# Side-chain swaps in a nanobody against a putative pterin-4-alpha-carbinolamine dehydratase

The target was a putative bacterial pterin-4-alpha-carbinolamine dehydratase.

Target sequence: MSIIEAGLAVADLEGWVPAEDGKSISKSFEFEDFKQAWAFMSACADKAEEMDHHPNWSNVYNVVDVALMTHDAGGVTEKDMKLARYMNEVSG

Starting nanobody: QVQLVESGGGLVQAGGSLRLSCAASGFTLSSYVMAWFRRAPGKEREFVAAILSSVDTEYYTDSVKGRFTISRDHAKNTVSLQMNSLRPEDTAVYYCARKLGIRNPRDESTYDYWGQGTRVTVSA

The predicted pose of the binder on its target:
């Protein structure tokens, strides 16, 4: 599993930004209310478990903040890309 | 290939009940928003109800709140609309629809697949 330069990774990921150290990507998702934020997290949790690849994330009311990296690789990998694409799809 | 097939429409007297069903094929419901829209004679299609399938959160248009219930059966891959206390103004063709994203469940333009519709006629 190859590390992807974070700036290149986000080029195809709407709204995702690279960390300054290039080792992670992040996005903040804002919804209408907590129920929508929770529906988003619940769908993403199922996907994360299916992939055995889990986000570093937090939720305050209608906002979900997400950071993705692959700790064993020390950077962004295709697993992070796949989960980020899924999160974008579910949030739409 | 994604398909949505509605059933359960028919003629019923005011005050009666009907249960509509939407059989989904080509995808599983779990991460999609599923909705019912309706088109009354001479009118534009309007939002009726939606369900966020990941958590079963429900949305309704005001005129059906307390009378209609949207639900899903994950094992059968179906979405249902239980319609109680029917009124003549509920007369319409009812459509099942699907969208990927969670936002704007009431906005018909965000839905990517539609069924053929099932007709409901409520007589006075």
């Amino acid at each position: 599993m190859s590390i992807i330069e974070a700036g290149l990774a986000v080029a195809d990921l709407e709204g995702w930004v690279p960390a300054e150290d290039g080792k992670s990507i992040s996005k903040s998702f804002e919804f209408e209310d907590f129920k929508q934020a929770w529906a988003f997290m619940s769908a993403c949790a199922d996907k994360a478990e299916e992939m055995d690849h889990h986000p570093n994330w937090s939720n305050v009311y209608n906002v979900v903040d997400v950071a993705l990296m692959t700790h064993d690789a020390g950077g962004v990998t295709e697993k992070d890309m796949k989960l980020a694409r899924y999160m974008n799809e579910v949030s739409g | 290939q994604v398909q949505l097939v509605e059933s359960g429409g028919g003629l019923v007297q005011a005050g009666g009940s009907l249960r509509l069903s939407c059989a989904a094929s080509g995808f599983t419901l779990s991460s999609y928003v599923m909705a019912w829209f309706r088109r009354a004679p001479g009118k534009e299609r309007e939002f009726v109800a939606a369900i966020l399938s990941s958590v079963d959160t429900e949305y309704y248009t005001d005129s059906v709140k307390g009378r209609f219930t949207i639900s899903r059966d994950h094992a059968k891959n179906t979405v249902s609309l239980q319609m109680n206390s029917l009124r003549p103004e509920d007369t319409a063709v009812y459509y099942c629809a699907r969208k990927l994203g969670i936002r704007n469940p009431r906005d018909e333009s965000t839905y990517d697949y539609w069924g053929q519709g099932t007709r409901v006629t409520v007589s006075a």

All structures, and the effect of every swap, were predicted by computation rather than measured.

## CDR2 and CDR3 around target Ala39

Swapping serine 54 to valine in CDR2 (numbered sequentially along the chain) strengthened the modelled interaction. Ser54 had hydrogen-bonded to the backbone of target Ala39 and rested against Ala43, whereas Val54 lay against target Ser42 and Ala43. A compact nonpolar group probably suited these small helical residues better than a hydroxyl did. This candidate became the baseline.

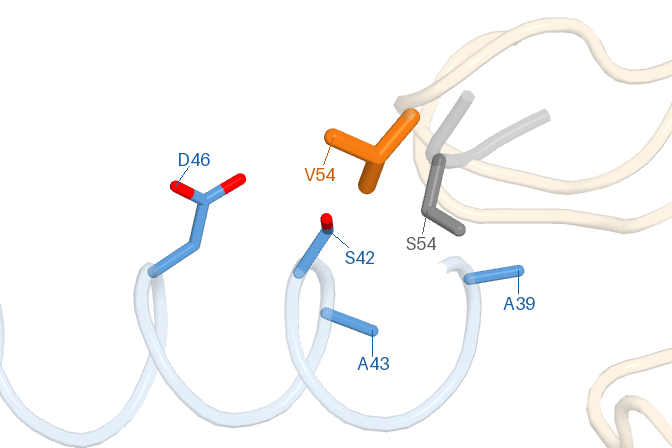
Serine 54 to valine near target Ala39, Ser42 and Ala43, with the old side chain gray, the new one orange and target residues blue. Only one of the repeated predictions is pictured each time, with dashes for its possible hydrogen bonds; the description keeps to bonds found in a majority of the models.

Changing isoleucine 102 to valine in CDR3 left the ranking about level. The shorter side chain kept target Ala39 and Phe40 but exchanged packing against Gln36 and Val90 for Phe31. Its backbone bonds to target Val90 and Gly92 survived, which may explain the tolerance. The baseline retained Ile102.

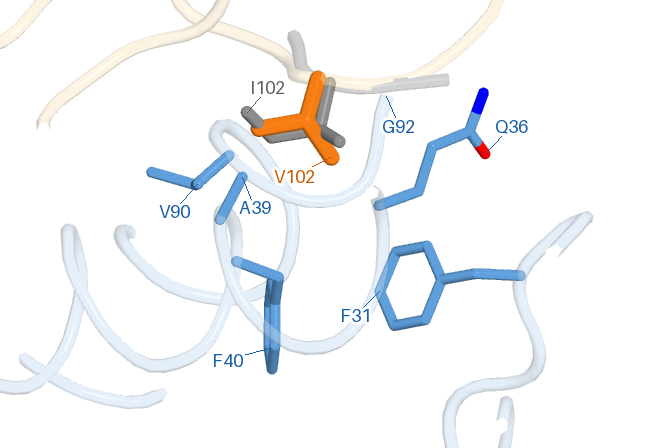
Isoleucine 102 to valine among target Phe31, Gln36, Ala39, Phe40 and Val90.

The swap of valine 55 to tryptophan was predicted to weaken binding and was dropped. Val55 had fitted against target Trp38 and Ala39. The large indole may have lacked room there, although it could not be placed reliably.

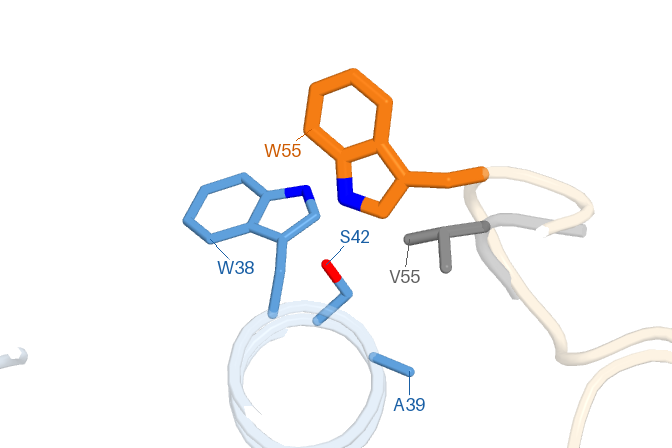
Valine 55 to tryptophan, overlaid on the earlier design's pose, beside target Trp38, Ala39 and Ser42.

A candidate combining valine 54 to leucine with tyrosine 59 to asparagine ranked far lower. In the baseline, Val54 met target Ser42 and Ala43, while Tyr59 only grazed target Asp33, Lys35 and Gln36. The new arrangement was uncertain, and neither swap could be blamed individually.

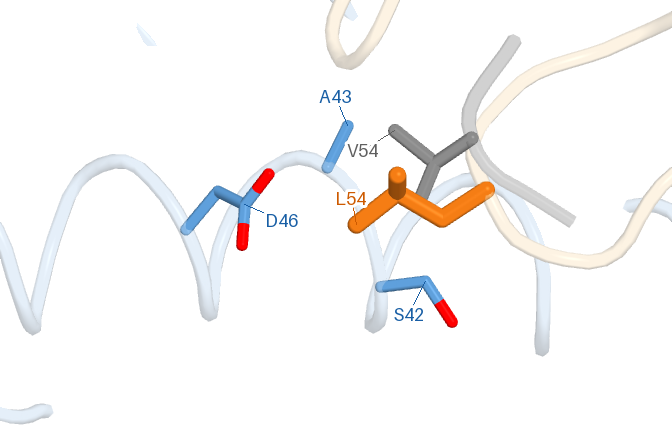
Valine 54 to leucine beside target Ser42, Ala43 and Asp46.

Pairing valine 55 to leucine with arginine 106 to threonine made the modelled interaction much weaker. The swaps altered the side chain facing target Trp38 and Ala39 and removed a positive charge in faint contact with target Glu32. Either could have mattered, and no dependable structure was available to show how.

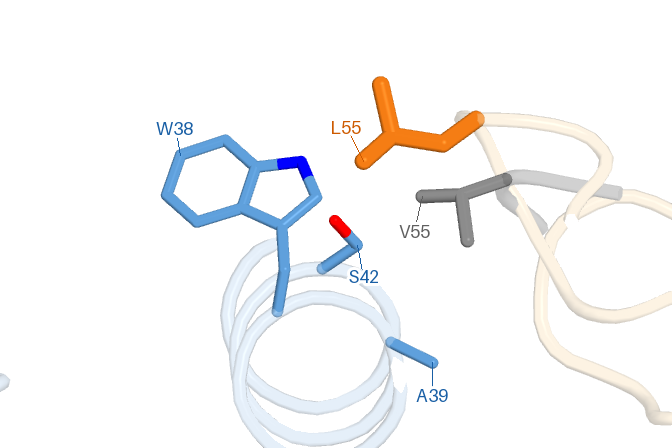
Valine 55 to leucine near target Trp38, Ala39 and Ser42.

## Flanking contacts at target Glu89, Trp38 and Glu32

Changing leucine 100 to arginine in CDR3 was predicted to strengthen binding, and the swap was kept. Leucine had lain against target Glu89 without complementing its charge. Arginine preserved that packing and added a salt bridge, which apparently outweighed the loss of contact between binder Val55 and target Trp38.

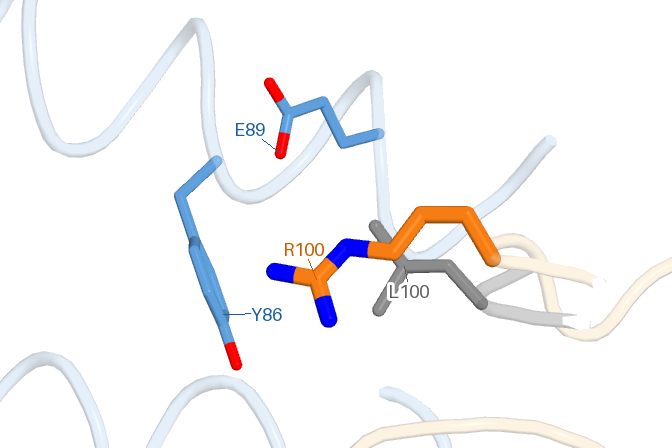
Leucine 100 to arginine beside target Tyr86 and Glu89.

The candidate carrying valine 55 to threonine ranked higher and became the baseline. Val55 had by then been packing only against target Ala39, whereas Thr55 reached target Trp38 as well. Threonine has nearly the shape of valine, so it may have offered a similar fit with more suitable polarity, although no new hydrogen bond to the target appeared.

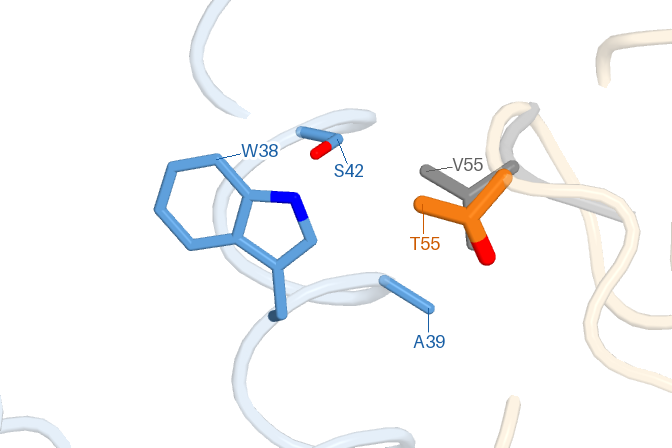
Valine 55 to threonine beside target Trp38, Ala39 and Ser42.

Swapping asparagine 104 to arginine left predicted binding essentially unchanged and was not adopted. Asn104 had made no consistent contact, and Arg104 merely brushed target Glu32. Meanwhile, binder Arg106 lost the salt bridge it had formed with that glutamate, so the added charge brought no additional pairing.

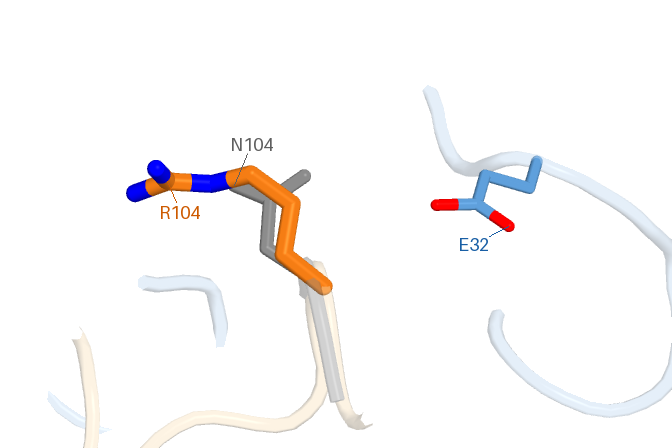
Asparagine 104 to arginine near target Glu32.

## The hydrophobic patch at target Ala39, Phe40 and Val90

Together, serine 53 to aspartate and isoleucine 102 to histidine weakened the modelled interaction. Binder position 53 remained in marginal contact with target Ala39. His102 gained target Phe40 and another hydrogen bond to the Val90 backbone, but gave up Phe31 and Gln36. Binder Thr55, Arg103 and Arg106 also lost interactions with target Trp38, Gly92 and Glu32, respectively. A polar ring may have suited this largely nonpolar patch poorly.

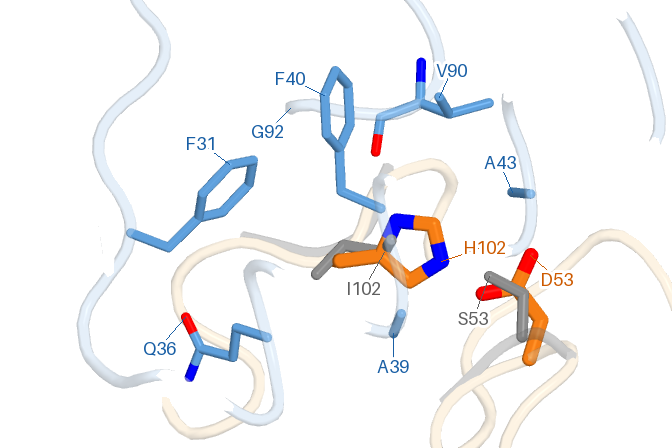
Isoleucine 102 to histidine and serine 53 to aspartate with target Phe31, Gln36, Ala39, Phe40 and Val90.

Combining serine 53 to aspartate with isoleucine 102 to leucine strengthened the modelled interaction, and both swaps entered the baseline. Asp53 made no lasting contact. Leu102 settled against target Ala39, Phe40 and Val90, and its backbone bonded to target Gln36, Val90 and Ser91, where isoleucine's had bonded to Val90 and Gly92. Binder Lys99 lost its hydrogen bond to target Gly92, and binder Arg103 lost one each to target Ser91 and Gly92. Because the preceding candidate also carried Asp53, the comparison favored leucine over histidine, while the aspartate's own contribution remained unknown.

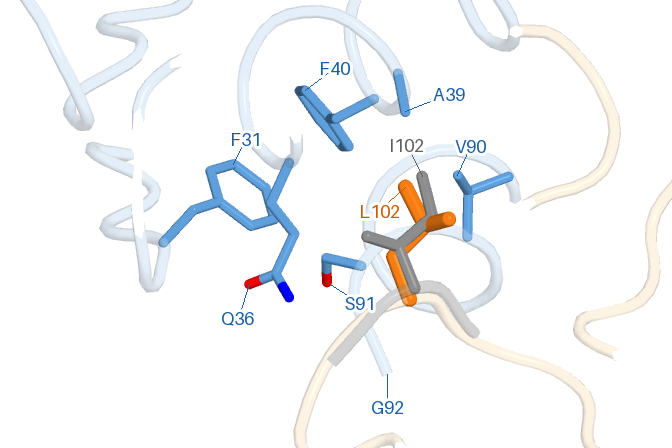
Isoleucine 102 to leucine among target Gln36, Ala39, Phe40, Val90 and Ser91.

The swap of leucine 102 to valine ranked lower. Valine touched target Phe31, Gln36 and Ala39 but no longer packed against Phe40 or Val90. The earlier hydrogen bonds of binder Lys99 and Arg103 returned, while backbone pairing with target Ser91 disappeared. Leucine's longer reach seemed to support a better seating of the loop.

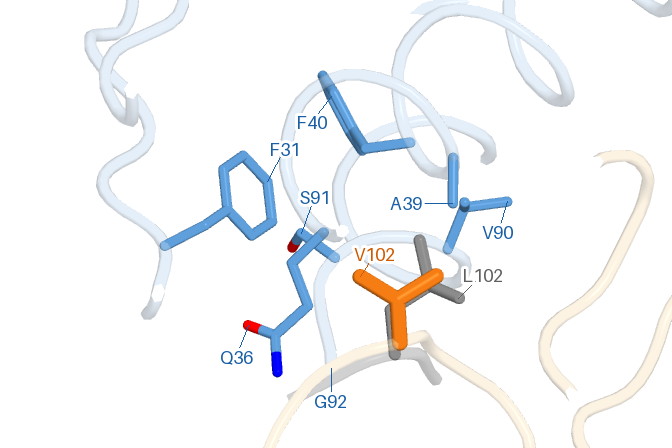
Leucine 102 to valine among target Phe31, Ala39, Phe40 and Val90.

Glutamate 58 to threonine, together with leucine 102 to valine, was predicted to weaken binding greatly. Val102 packed against only target Phe31 and Ala39, and backbone pairing again shifted from target Ser91 to Gly92. Neither residue at binder position 58 made a stable target contact, so the contacts did not fully explain the size of the drop.

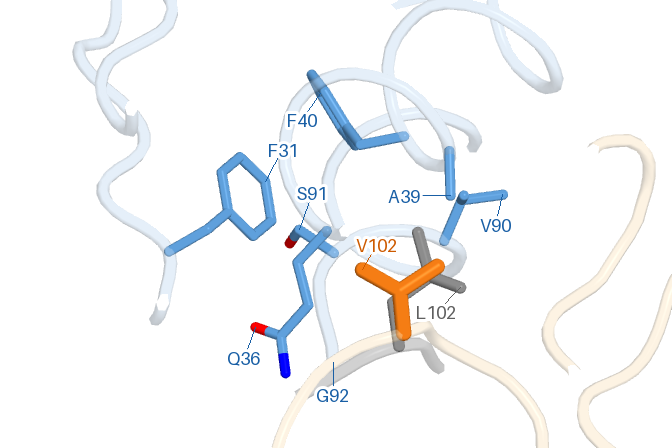
Leucine 102 to valine near target Phe31, Ala39, Ser91 and Gly92.

A candidate with serine 30 to arginine and leucine 102 to valine ranked far below the baseline. In CDR1, Arg30 formed a salt bridge with target Asp46, where serine had made no regular contact. Val102 again lost packing against target Val90, with the same shift in backbone bonds. The new charge pair did not rescue the valine, and the reason for the steeper fall was unclear.

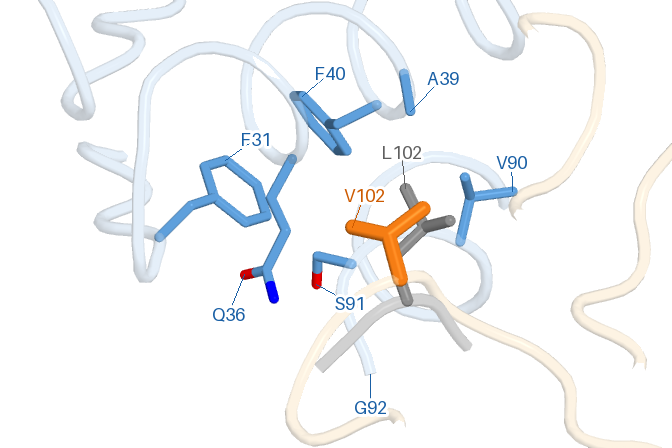
Leucine 102 to valine with target Phe31, Gln36, Ala39, Phe40 and Val90.

## The target's C-terminus and the helix face at Ser42

With arginine 103 changed to serine, the modelled interaction became much weaker. Arg103 had hydrogen-bonded to the backbone of target Glu30 while lying across Phe31, Ser91 and Gly92. Ser103 made hydrogen bonds only to target Ser91 and Gly92, and the backbone of binder Leu102 switched from the former to the latter. Serine was probably too short to bridge the two target segments.

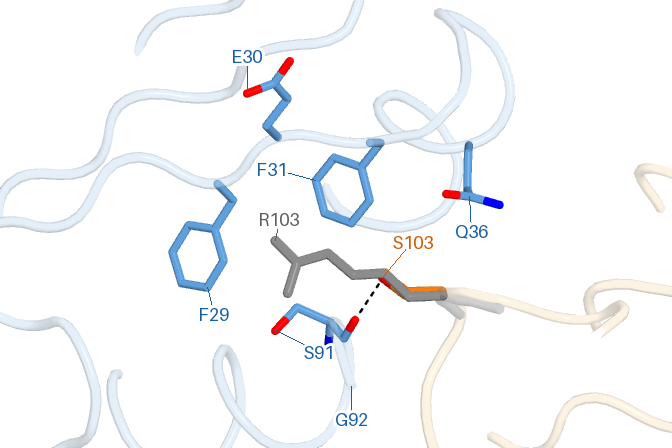
Arginine 103 to serine near target Glu30, Phe31, Ser91 and Gly92.

Swapping valine 54 to tryptophan sharply lowered the ranking. Trp54 kept contact with target Ser42 and Ala43 and added a hydrogen bond to Asp46. In CDR3, however, backbone bonds to target Gln36 and Ser91 gave way to bonds with Gly92, suggesting that bulk in one loop disturbed the seating of the other.

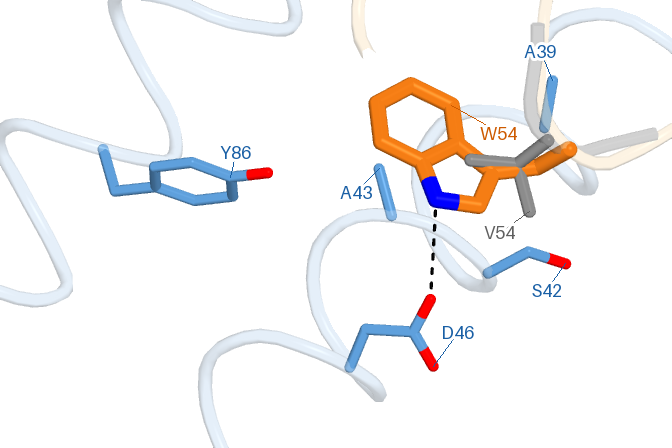
Valine 54 to tryptophan beside target Ser42, Ala43 and Asp46.

Changing leucine 102 to isoleucine was predicted to weaken binding. Isoleucine still packed against target Ala39, Phe40 and Val90, and added Gln36, but lost the backbone bonds to Gln36 and Ser91. New contacts from binder Tyr59, Lys99 and Arg103 did not compensate. Since the two side chains are the same size, the position of the branch probably mattered.

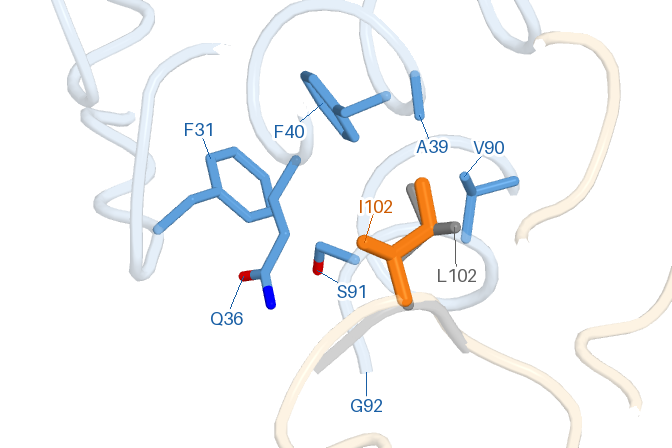
Leucine 102 to isoleucine among target Gln36, Ala39, Phe40, Val90 and Ser91.

The swap of glycine 101 to serine made the modelled interaction far weaker. Gly101 had skimmed target residues Glu89 through Gly92. Serine hydrogen-bonded to the backbone of target Ser91 and Gly92, but binder Leu102 and Arg103 both lost their backbone pairing with Ser91. Glycine's small size or flexibility may have been needed for that close approach.

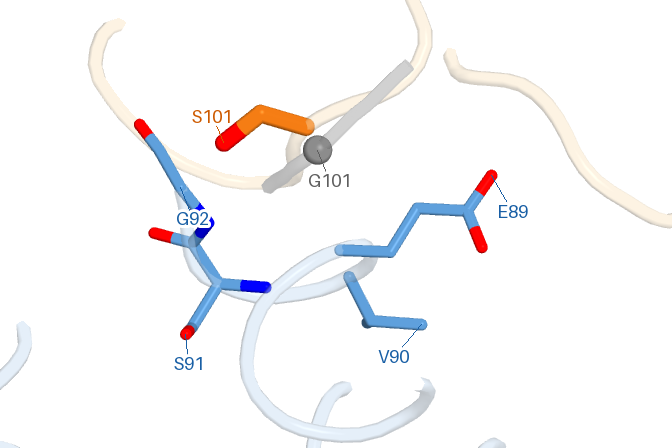
Glycine 101 to serine beside target Glu89, Val90, Ser91 and Gly92.

## The interface as a whole

The best design combined serine 53 to aspartate, serine 54 to valine, valine 55 to threonine, leucine 100 to arginine and isoleucine 102 to leucine. It ranked far higher than the starting nanobody, and its interface was predicted with moderate confidence.

Final nanobody: QVQLVESGGGLVQAGGSLRLSCAASGFTLSSYVMAWFRRAPGKEREFVAAILDVTDTEYYTDSVKGRFTISRDHAKNTVSLQMNSLRPEDTAVYYCARKRGLRNPRDESTYDYWGQGTRVTVSA

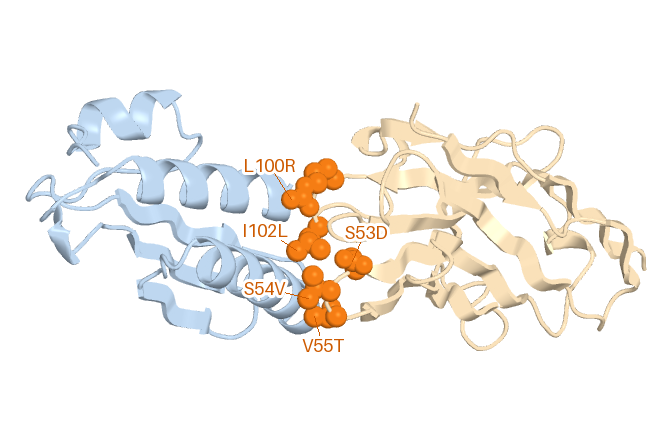
The final complex, with the target pale blue, the binder pale orange and side chains that differ from the start as orange spheres.

In CDR3, the predictions favored leucine at position 102 against target Ala39, Phe40 and Val90, preceded by glycine at 101, with the loop's backbone paired to target Ser91. They also favored long, basic side chains on either side: Arg100 to pair with target Glu89, and Arg103 to span from target Glu30 to the C-terminus. In CDR2, they preferred compact, branched residues against the target helix, with valine at 54 and threonine at 55.

The predictions disfavored tryptophan at binder position 54 or 55, serine at 101 or 103, and shorter, beta-branched or polar alternatives to Leu102. An extra hydrogen bond or salt bridge brought no net predicted gain when the backbone pairing between CDR3 and target Ser91 was lost.